**Target:** a putative Se/S carrier protein-like domain-containing protein from Bacillota.

Target sequence: MCFYVSSVTNAMRGKAVLEQNRICSYISRSTDDTIKNGCGYCLLVTSDFEKAEALLRSVGIRIRGSKQMNDAL

Starting nanobody, numbered sequentially along the chain: QVQLQESGGGLVQAGDSLRLSCTTSGSPFSNLAMGWFRQAPGEEREFGASILWGGNTYYADSVKGRFTISRDNAKNTVYLQMNSLKAEDTAVYYCAAIELVSYNRYRAEMYWGQGTQVTVSS

Computed backbone of the complex, before any changes:
């Protein structure tokens, strides 16, 4: 599951909170053109998607969208 | 590997100022977006400030107006100037970096320093 965020700052914030809650995540650059204005960062989460989303929202990170990754790792 | 080393922490009084430094090595500094996070005892690590490649800065609401992040590209160093310190600012302060590699489809890696203690007594 890829959670799209608006900036690298929010990607850093998201990875930090997920790591402290034992959820593995990666920051990747998006090549998908569905994200307007060229902000191409996502938090790639491999498990615990509902918990991960709740944690990100709990610290005030806006999720601009999400995408199920069929070939994620 | 990016290596980060913080310095400048210490014990100060409420209302004082303190400047933290974070020196980077292991990657061109121009490839790094930098940030400061902090962790008080028993709490989760929280965002403080970030400075991106073009110099744009971002702050948590709790420190906006009191803290200033800056970077010195000649010294490969990011700074956190902390003014009007409060007891609530007591925490271990961590430097963080994210390395952005152009045209790379691989994941960006996030690096952490070891932390520097800031203690603000009232």
């Amino acid at each position: 599951m890829c959670f799209y965020v608006s900036s690298v700052t929010n990607a850093m914030r998201g990875k930090a909170v997920l790591e402290q809650n034992r959820i593995c995540s990666y920051i990747s650059r998006s090549t998908d053109d569905t994200i307007k204005n060229g902000c191409g960062y996502c938090l790639l989460v491999t498990s615990d998607f509902e918990k991960a989303e709740a944690l990100l929202r709990s610290v005030g990170i806006r999720i601009r969208g999400s995408k199920q990754m069929n070939d994620a790792l | 590997q990016v290596q980060l080393q913080e310095s400048g922490g210490g014990l100060v009084q409420a209302g004082d100022s303190l400047r933290l430094s974070c020196t980077t090595s292991g990657s061109p500094f121009s490839n790094l977006a930098m940030g400061w996070f902090r962790q008080a005892p028993g709490e989760e690590r929280e965002f403080g400030a970030s400075i991106l490649w073009g110099g744009n800065t971002y702050y948590a609401d709790s420190v906006k107006g009191r803290f200033t992040i800056s970077r010195d590209n000649a010294k490969n160093t990011v700074y956190l100037q902390m003014n009007s310190l409060k007891a609530e600012d007591t925490a271990v302060y961590y430097c963080a970096a994210i390395e952005l590699v152009s045209y790379n489809r691989y994941r960006a890696e996030m690096y952490w320093g070891q932390g520097t203690q800031v203690t603000v007594s009232s």

Every structure and every binding effect described here was computed with structure-based prediction; none was measured.

### Variant 1: A108→V

A108 sat in CDR3, where its backbone paired with the backbone of target I27 through a hydrogen bond and its small side chain rested against the same residue. The substitution made that side chain slightly larger and kept it nonpolar.

Predicted binding was unchanged, so the template stayed as it was. V108 kept both the backbone hydrogen bond and the contact with I27. The likely reason is that valine is chemically close to alanine and added little new contact.

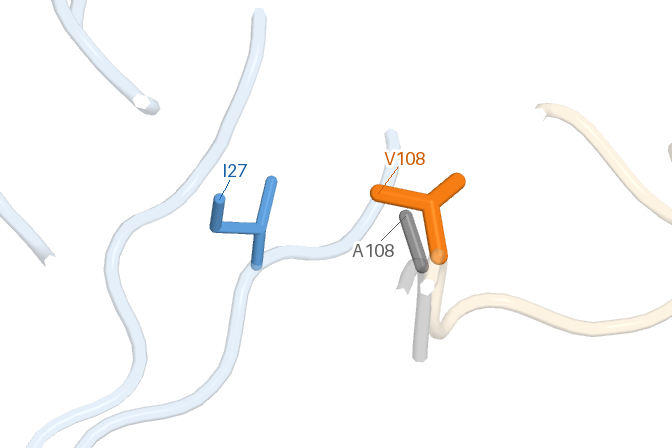
Close-up of A108→V, with the old side chain in gray, the new one in orange and target I27 in blue. The close-ups each come from a single predicted structure, whose polar contacts are dashed; the description keeps to bonds found in a majority of the models.

### Variant 2: G35→S, S50→L, Y58→K, L100→Y

Four substitutions came together. G35 (CDR1) only grazed target M12. S50 (CDR2) hydrogen-bonded to T9 and lay against it, Y58 (CDR2) also rested on T9, and L100 (CDR3) covered R29 and Y41.

The variant was predicted to bind worse, and none of the four was carried forward. The model did not place the new side chains reliably, so no new contacts can be described. One plausible factor is that leucine at 50 cannot form the side-chain hydrogen bond that serine made, but the four effects cannot be separated.

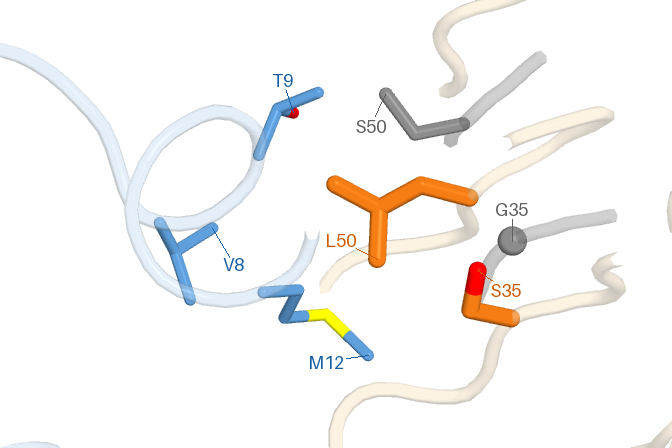
Close-up of S50→L and G35→S, with target V8, T9 and M12.

### Variant 3: S50→G, L100→F

This variant changed two of the same positions in the original template. S50 again started with its hydrogen bond to target T9, and L100 with its contacts to R29 and Y41. Glycine removed the side chain at 50, while phenylalanine put an aromatic ring at 100.

The pair was expected to reduce affinity, and the template did not change. The new residues had no dependable placement. Losing the serine hydroxyl may have contributed, though the change at 100 could equally be responsible.

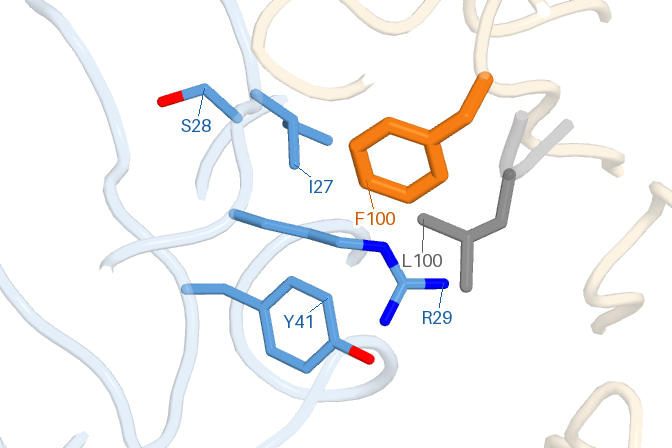
Close-up of L100→F, with target I27, S28, R29 and Y41.

### Variant 4: G35→N, I98→R, Y103→W, R107→G

G35 had its slight contact with target M12. In CDR3, I98 sat among V8, M12 and I27, Y103 lightly touched R29, and R107 lay against Y26.

Predicted binding was weaker, and all four substitutions were dropped. The interface was again too uncertain to read contacts from. The most suspect change is I98→R, which would put a positive charge among three nonpolar target residues, but nothing here isolates it.

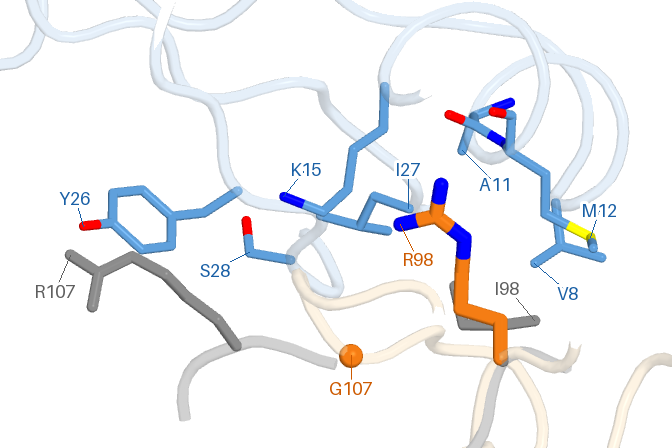
Close-up of I98→R and R107→G laid onto the earlier design's pose, with target V8, A11, M12, K15, Y26, I27 and S28.

### Variant 5: V101→L

V101, in CDR3, had no consistent contact with the target. The substitution exchanged one nonpolar side chain for a slightly larger one.

It was predicted to be harmless, with no gain that would justify replacing the template. L101 did not settle against the target either, which probably explains why so little changed.

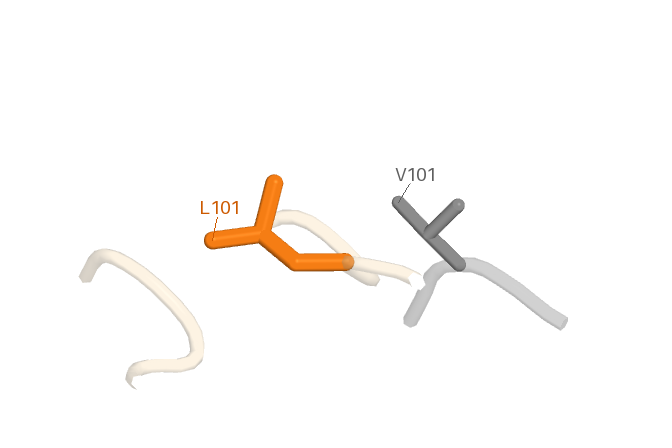
Close-up of V101→L, where no target residue is close enough to be drawn.

### Variant 6: L100→E

L100 came up again, this time alone. Its nonpolar side chain still covered target R29 and Y41, and the substitution replaced it with an acidic one.

Predicted binding was improved, and E100 became part of the template. The contacts do not fully account for this: E100 held no consistent contact of its own, the neighboring V101 moved onto R29, and A108 lost its side-chain contact with I27. A negative charge in the neighborhood of the positively charged R29 may have helped, even without a defined salt bridge.

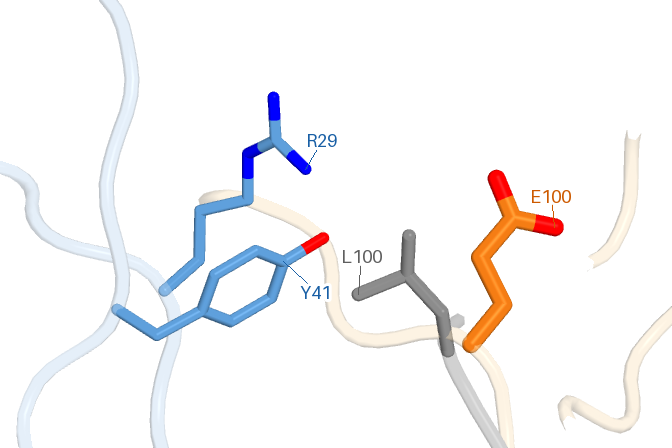
Close-up of L100→E, with target R29 and Y41.

### Variant 7: S50→A, Y106→R

On the E100 template, S50 still hydrogen-bonded to target T9, and Y106 (CDR3) made marginal contact with S28. Alanine kept position 50 small but removed its hydroxyl, while arginine brought a positive charge to 106.

The combination was predicted to be harmful, so both positions reverted. Neither new residue was placed with confidence. Added positive charge near target R29 is one possible cause and the lost serine hydroxyl is another; the variant cannot tell them apart.

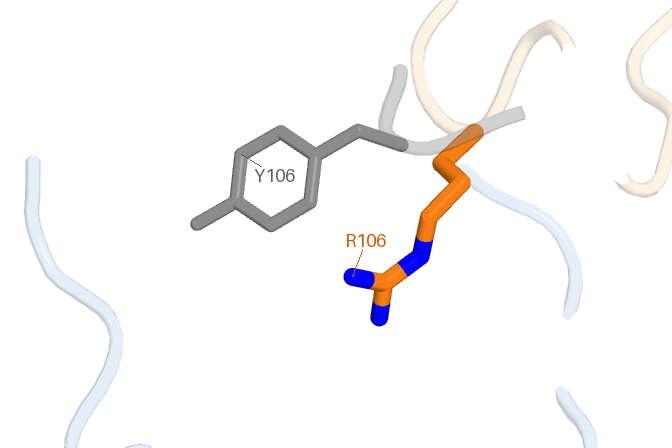
Close-up of Y106→R, where no target residue is close enough to be drawn.

### Variant 8: W53→I, Y106→N

W53, in CDR2, lay against target V8, and Y106 had its marginal contact with S28. The substitutions traded a large aromatic residue for a smaller nonpolar one and a tyrosine for a small polar residue.

Predicted binding was about the same, and the template was kept. I53 lost the V8 contact, while the backbone of N106 gained hydrogen bonds to S28 and to the backbone of R29. R45 also gained a backbone hydrogen bond to Q20, and V101 came off R29. These gains and losses may simply have offset each other.

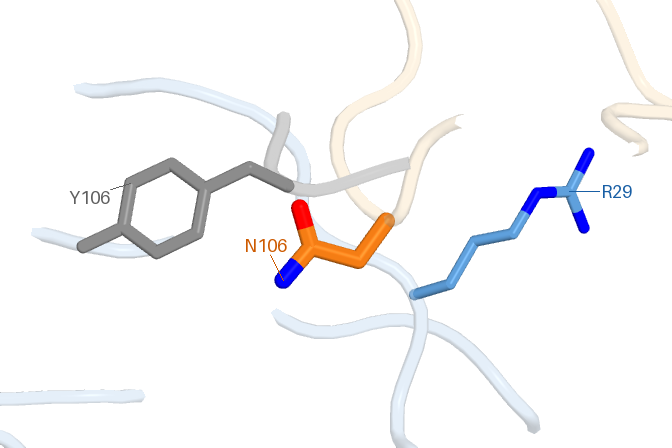
Close-up of Y106→N, with target R29.

### Variant 9: A33→S, S102→G, Y103→R, E109→K

A33 (CDR1) lightly touched target V8 and M12. In CDR3, S102 brushed R29, Y103 had no consistent contact, and E109 sat at the edge of Y26.

This variant was expected to reduce affinity, and none of its substitutions was kept. No trustworthy contacts emerged for the new residues. Together, Y103→R and E109→K made CDR3 considerably more positive, which probably suits a surface containing R29 poorly, although the other two changes may also have mattered.

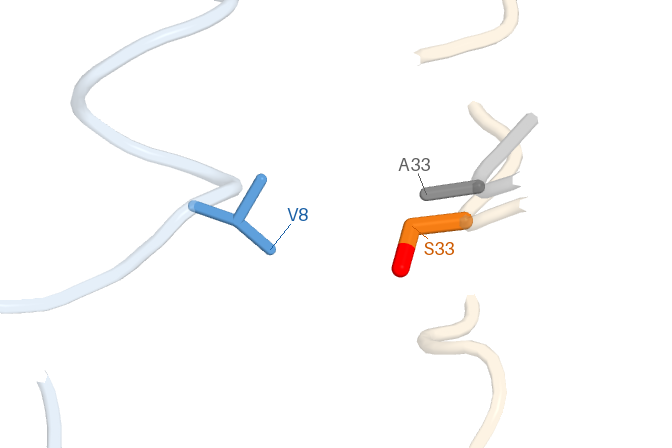
Close-up of A33→S, with target V8.

### Variant 10: I98→L, A108→L

I98 occupied the nonpolar patch formed by target V8, M12 and I27. A108 held its backbone hydrogen bond to I27, with little side chain to offer beyond it. Both positions became leucine.

Predicted binding was stronger, and both leucines joined E100 in the template. L98 kept all three of its predecessor's contacts. L108 kept the backbone hydrogen bond and reached I27, S28 and Y41. E100 now formed a salt bridge with R29, and Y106 gained a backbone pairing with R29, while V101 lost its contact there. The larger nonpolar surface at 108 is a reasonable explanation, but the two leucines were not tested separately.

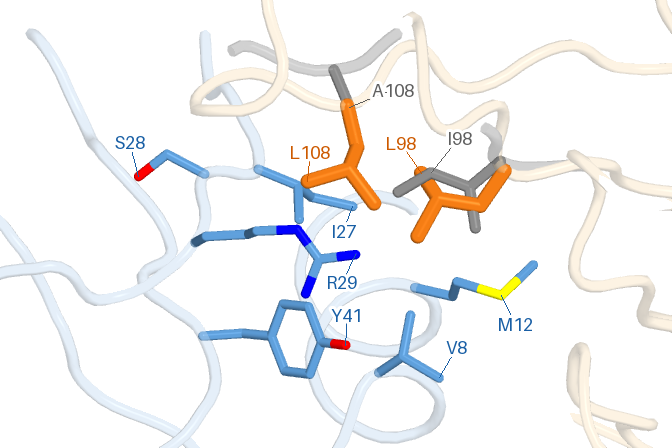
Close-up of I98→L and A108→L, with target V8, M12, I27, S28, R29 and Y41.

### Variant 11: L52→W, W53→T, G54→S, Y58→D

All four substitutions fell in CDR2. L52 and W53 both lay against target V8, G54 had no consistent contact, and Y58 only skimmed T9.

The set was predicted to be helpful, and all four entered the template. W52 covered S7 and V8 and hydrogen-bonded to T9, and D58 also hydrogen-bonded to T9 while resting on it. T53 and S54 made no consistent contact. Elsewhere, A33 reached V8, E44 reached Q20, and R105 replaced Y106 in backbone pairing with R29, but the E100 salt bridge was lost. New polar contacts with T9 may have contributed, though the credit belongs to the set.

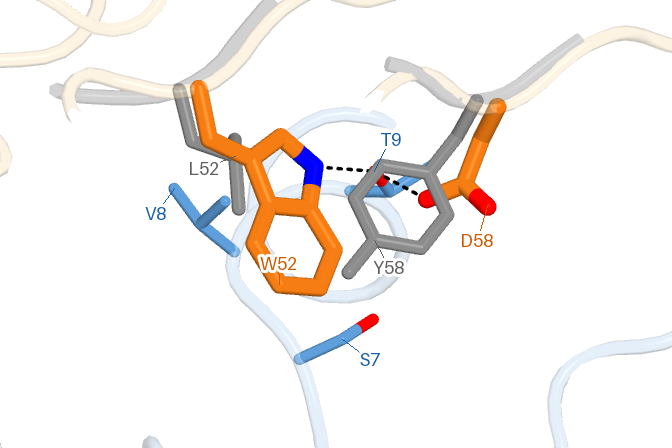
Close-up of L52→W and Y58→D, with target S7, V8 and T9.

### Variant 12: S50→K, D58→S, R107→S, L108→H

S50 and D58 both hydrogen-bonded to target T9. R107 lay against Y26, and L108 covered I27, S28, R29 and Y41 while keeping its backbone bond to I27.

Predicted binding was much weaker, a large drop, and the template was untouched. No contact could be assigned with confidence. Histidine is more polar than leucine and probably suits the I27 region less well, but three other contact positions changed at the same time.

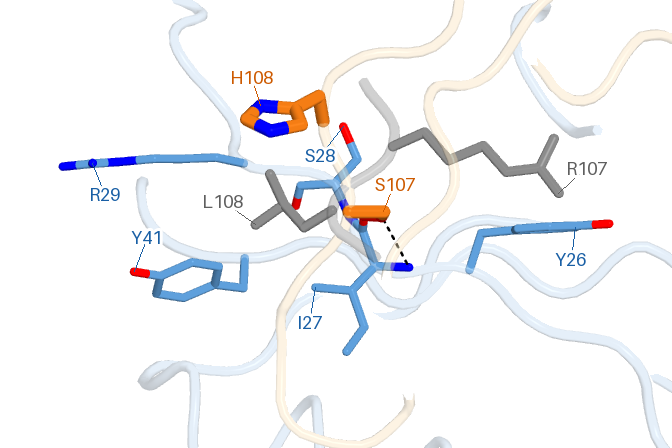
Close-up of L108→H and R107→S, with target Y26, I27, S28, R29 and Y41.

### Variant 13: Y106→N

This substitution was now tested alone. Y106 made only light contact with target I27 and S28.

Predicted binding was unchanged, and tyrosine stayed. N106 made the same light contacts, which suggests that the aromatic ring contributed little here.

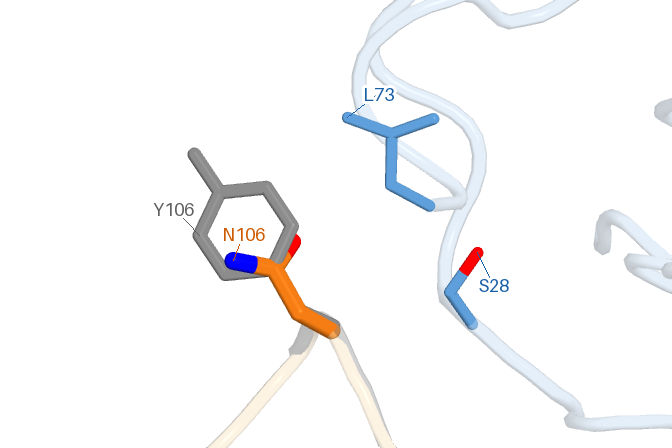
Close-up of Y106→N, with target S28 and L73.

### Variant 14: R107→L

R107 lay against target Y26. Leucine removed its positive charge but kept a sizable side chain.

The substitution was predicted to be harmless, and the template kept its arginine. L107 still rested on Y26. Y106 gained a hydrogen bond and closer contact with S28, while R105 lost its contacts with R29. Nonpolar contact with the tyrosine ring may be enough at this position, without the charge.

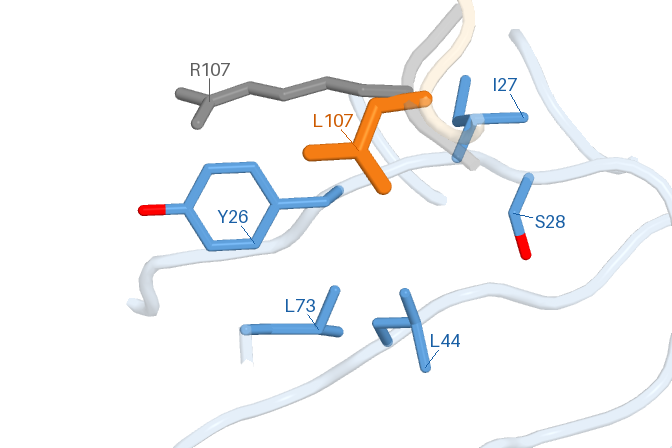
Close-up of R107→L, with target Y26, I27, S28, L44 and L73.

### Variant 15: W52→L

This reversed one of the four CDR2 changes. W52 covered target S7 and V8 and hydrogen-bonded to T9.

Predicted binding held level, so tryptophan remained. L52 kept only V8, and the contacts from A33 and L98 to V8 and the D58 hydrogen bond to T9 also disappeared. The contacts do not explain why so many losses cost so little. The result does suggest that tryptophan alone was not responsible for the earlier gain.

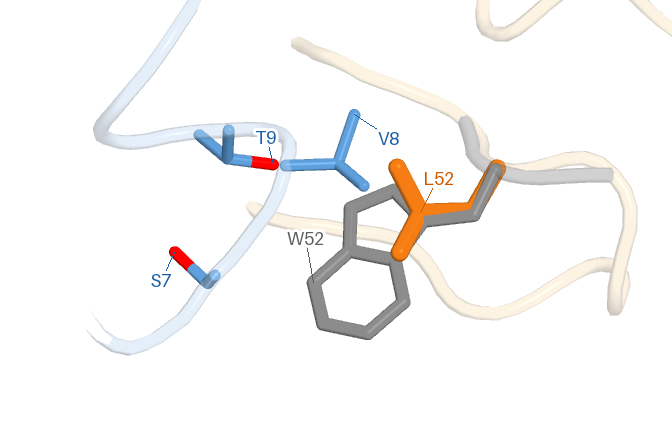
Close-up of W52→L, with target S7, V8 and T9.

### Variant 16: A97→V

A97, at the start of CDR3, made slight contact with target M12. Valine added a little nonpolar bulk.

This single change was predicted to bind worse, and alanine was retained. V97 touched M12 just as lightly. The E100 salt bridge with R29 returned, but R105 and L108 lost their side-chain contacts with R29. The contacts give no clear reason; the extra bulk may have fitted poorly.

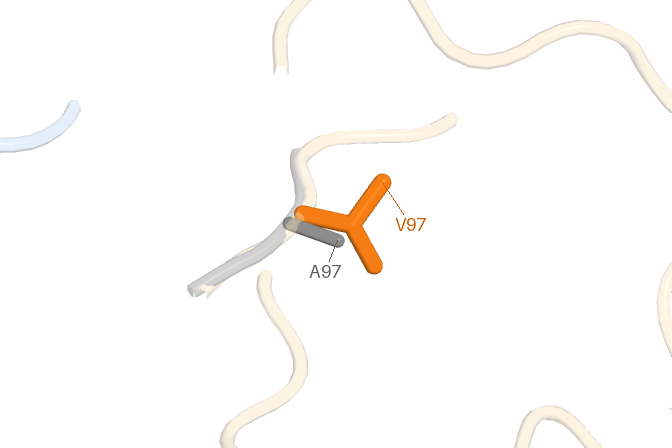
Close-up of A97→V, where no target residue is close enough to be drawn.

### Where the template ended up

The best design was the template set by variant 11. It carried L52→W, W53→T, G54→S, Y58→D, I98→L, L100→E and A108→L, and its predicted binding was far stronger than the starting nanobody's. Confidence in its modelled interface was only moderate.

Final nanobody: QVQLQESGGGLVQAGDSLRLSCTTSGSPFSNLAMGWFRQAPGEEREFGASIWTSGNTDYADSVKGRFTISRDNAKNTVYLQMNSLKAEDTAVYYCAALEEVSYNRYRLEMYWGQGTQVTVSS

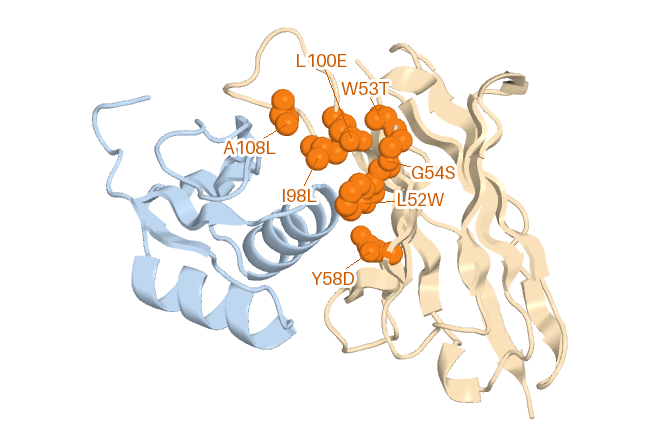
The whole final complex, with the target in pale blue, the nanobody in pale orange and the side chains that differ from the start shown as orange spheres.

### What this target wants from a binder

The predictions favored a nonpolar center. Leucine at 98 sat against target V8, M12 and I27, and leucine at 108 covered I27 and its neighbors while the backbone there paired with I27. Valine at 108 was merely neutral. Arginine at 98 and histidine at 108 appeared only in losing combinations, so they are best avoided, without being proven culprits. F37, F47, M110 and W112 supplied further nonpolar contacts but were never varied.

Around T9, small polar or acidic residues looked best. Serine at 50 hydrogen-bonded to T9, and every combination that replaced it lost ground, though never in isolation. Aspartate at 58 arrived with a winning set. Position 52 accepted tryptophan or leucine, and position 53 did not seem to need its tryptophan.

Near R29, glutamate at 100 was the clearest single gain, yet its salt bridge came and went without tracking predicted binding. Extra positive charge in CDR3 is a reasonable thing to avoid, since the combinations that added it fared worse. Position 107 needed contact with Y26 more than it needed a charge, as leucine served as well as arginine; glycine and serine there appeared only in losing sets. Position 106 tolerated asparagine, and position 97 was best left as alanine.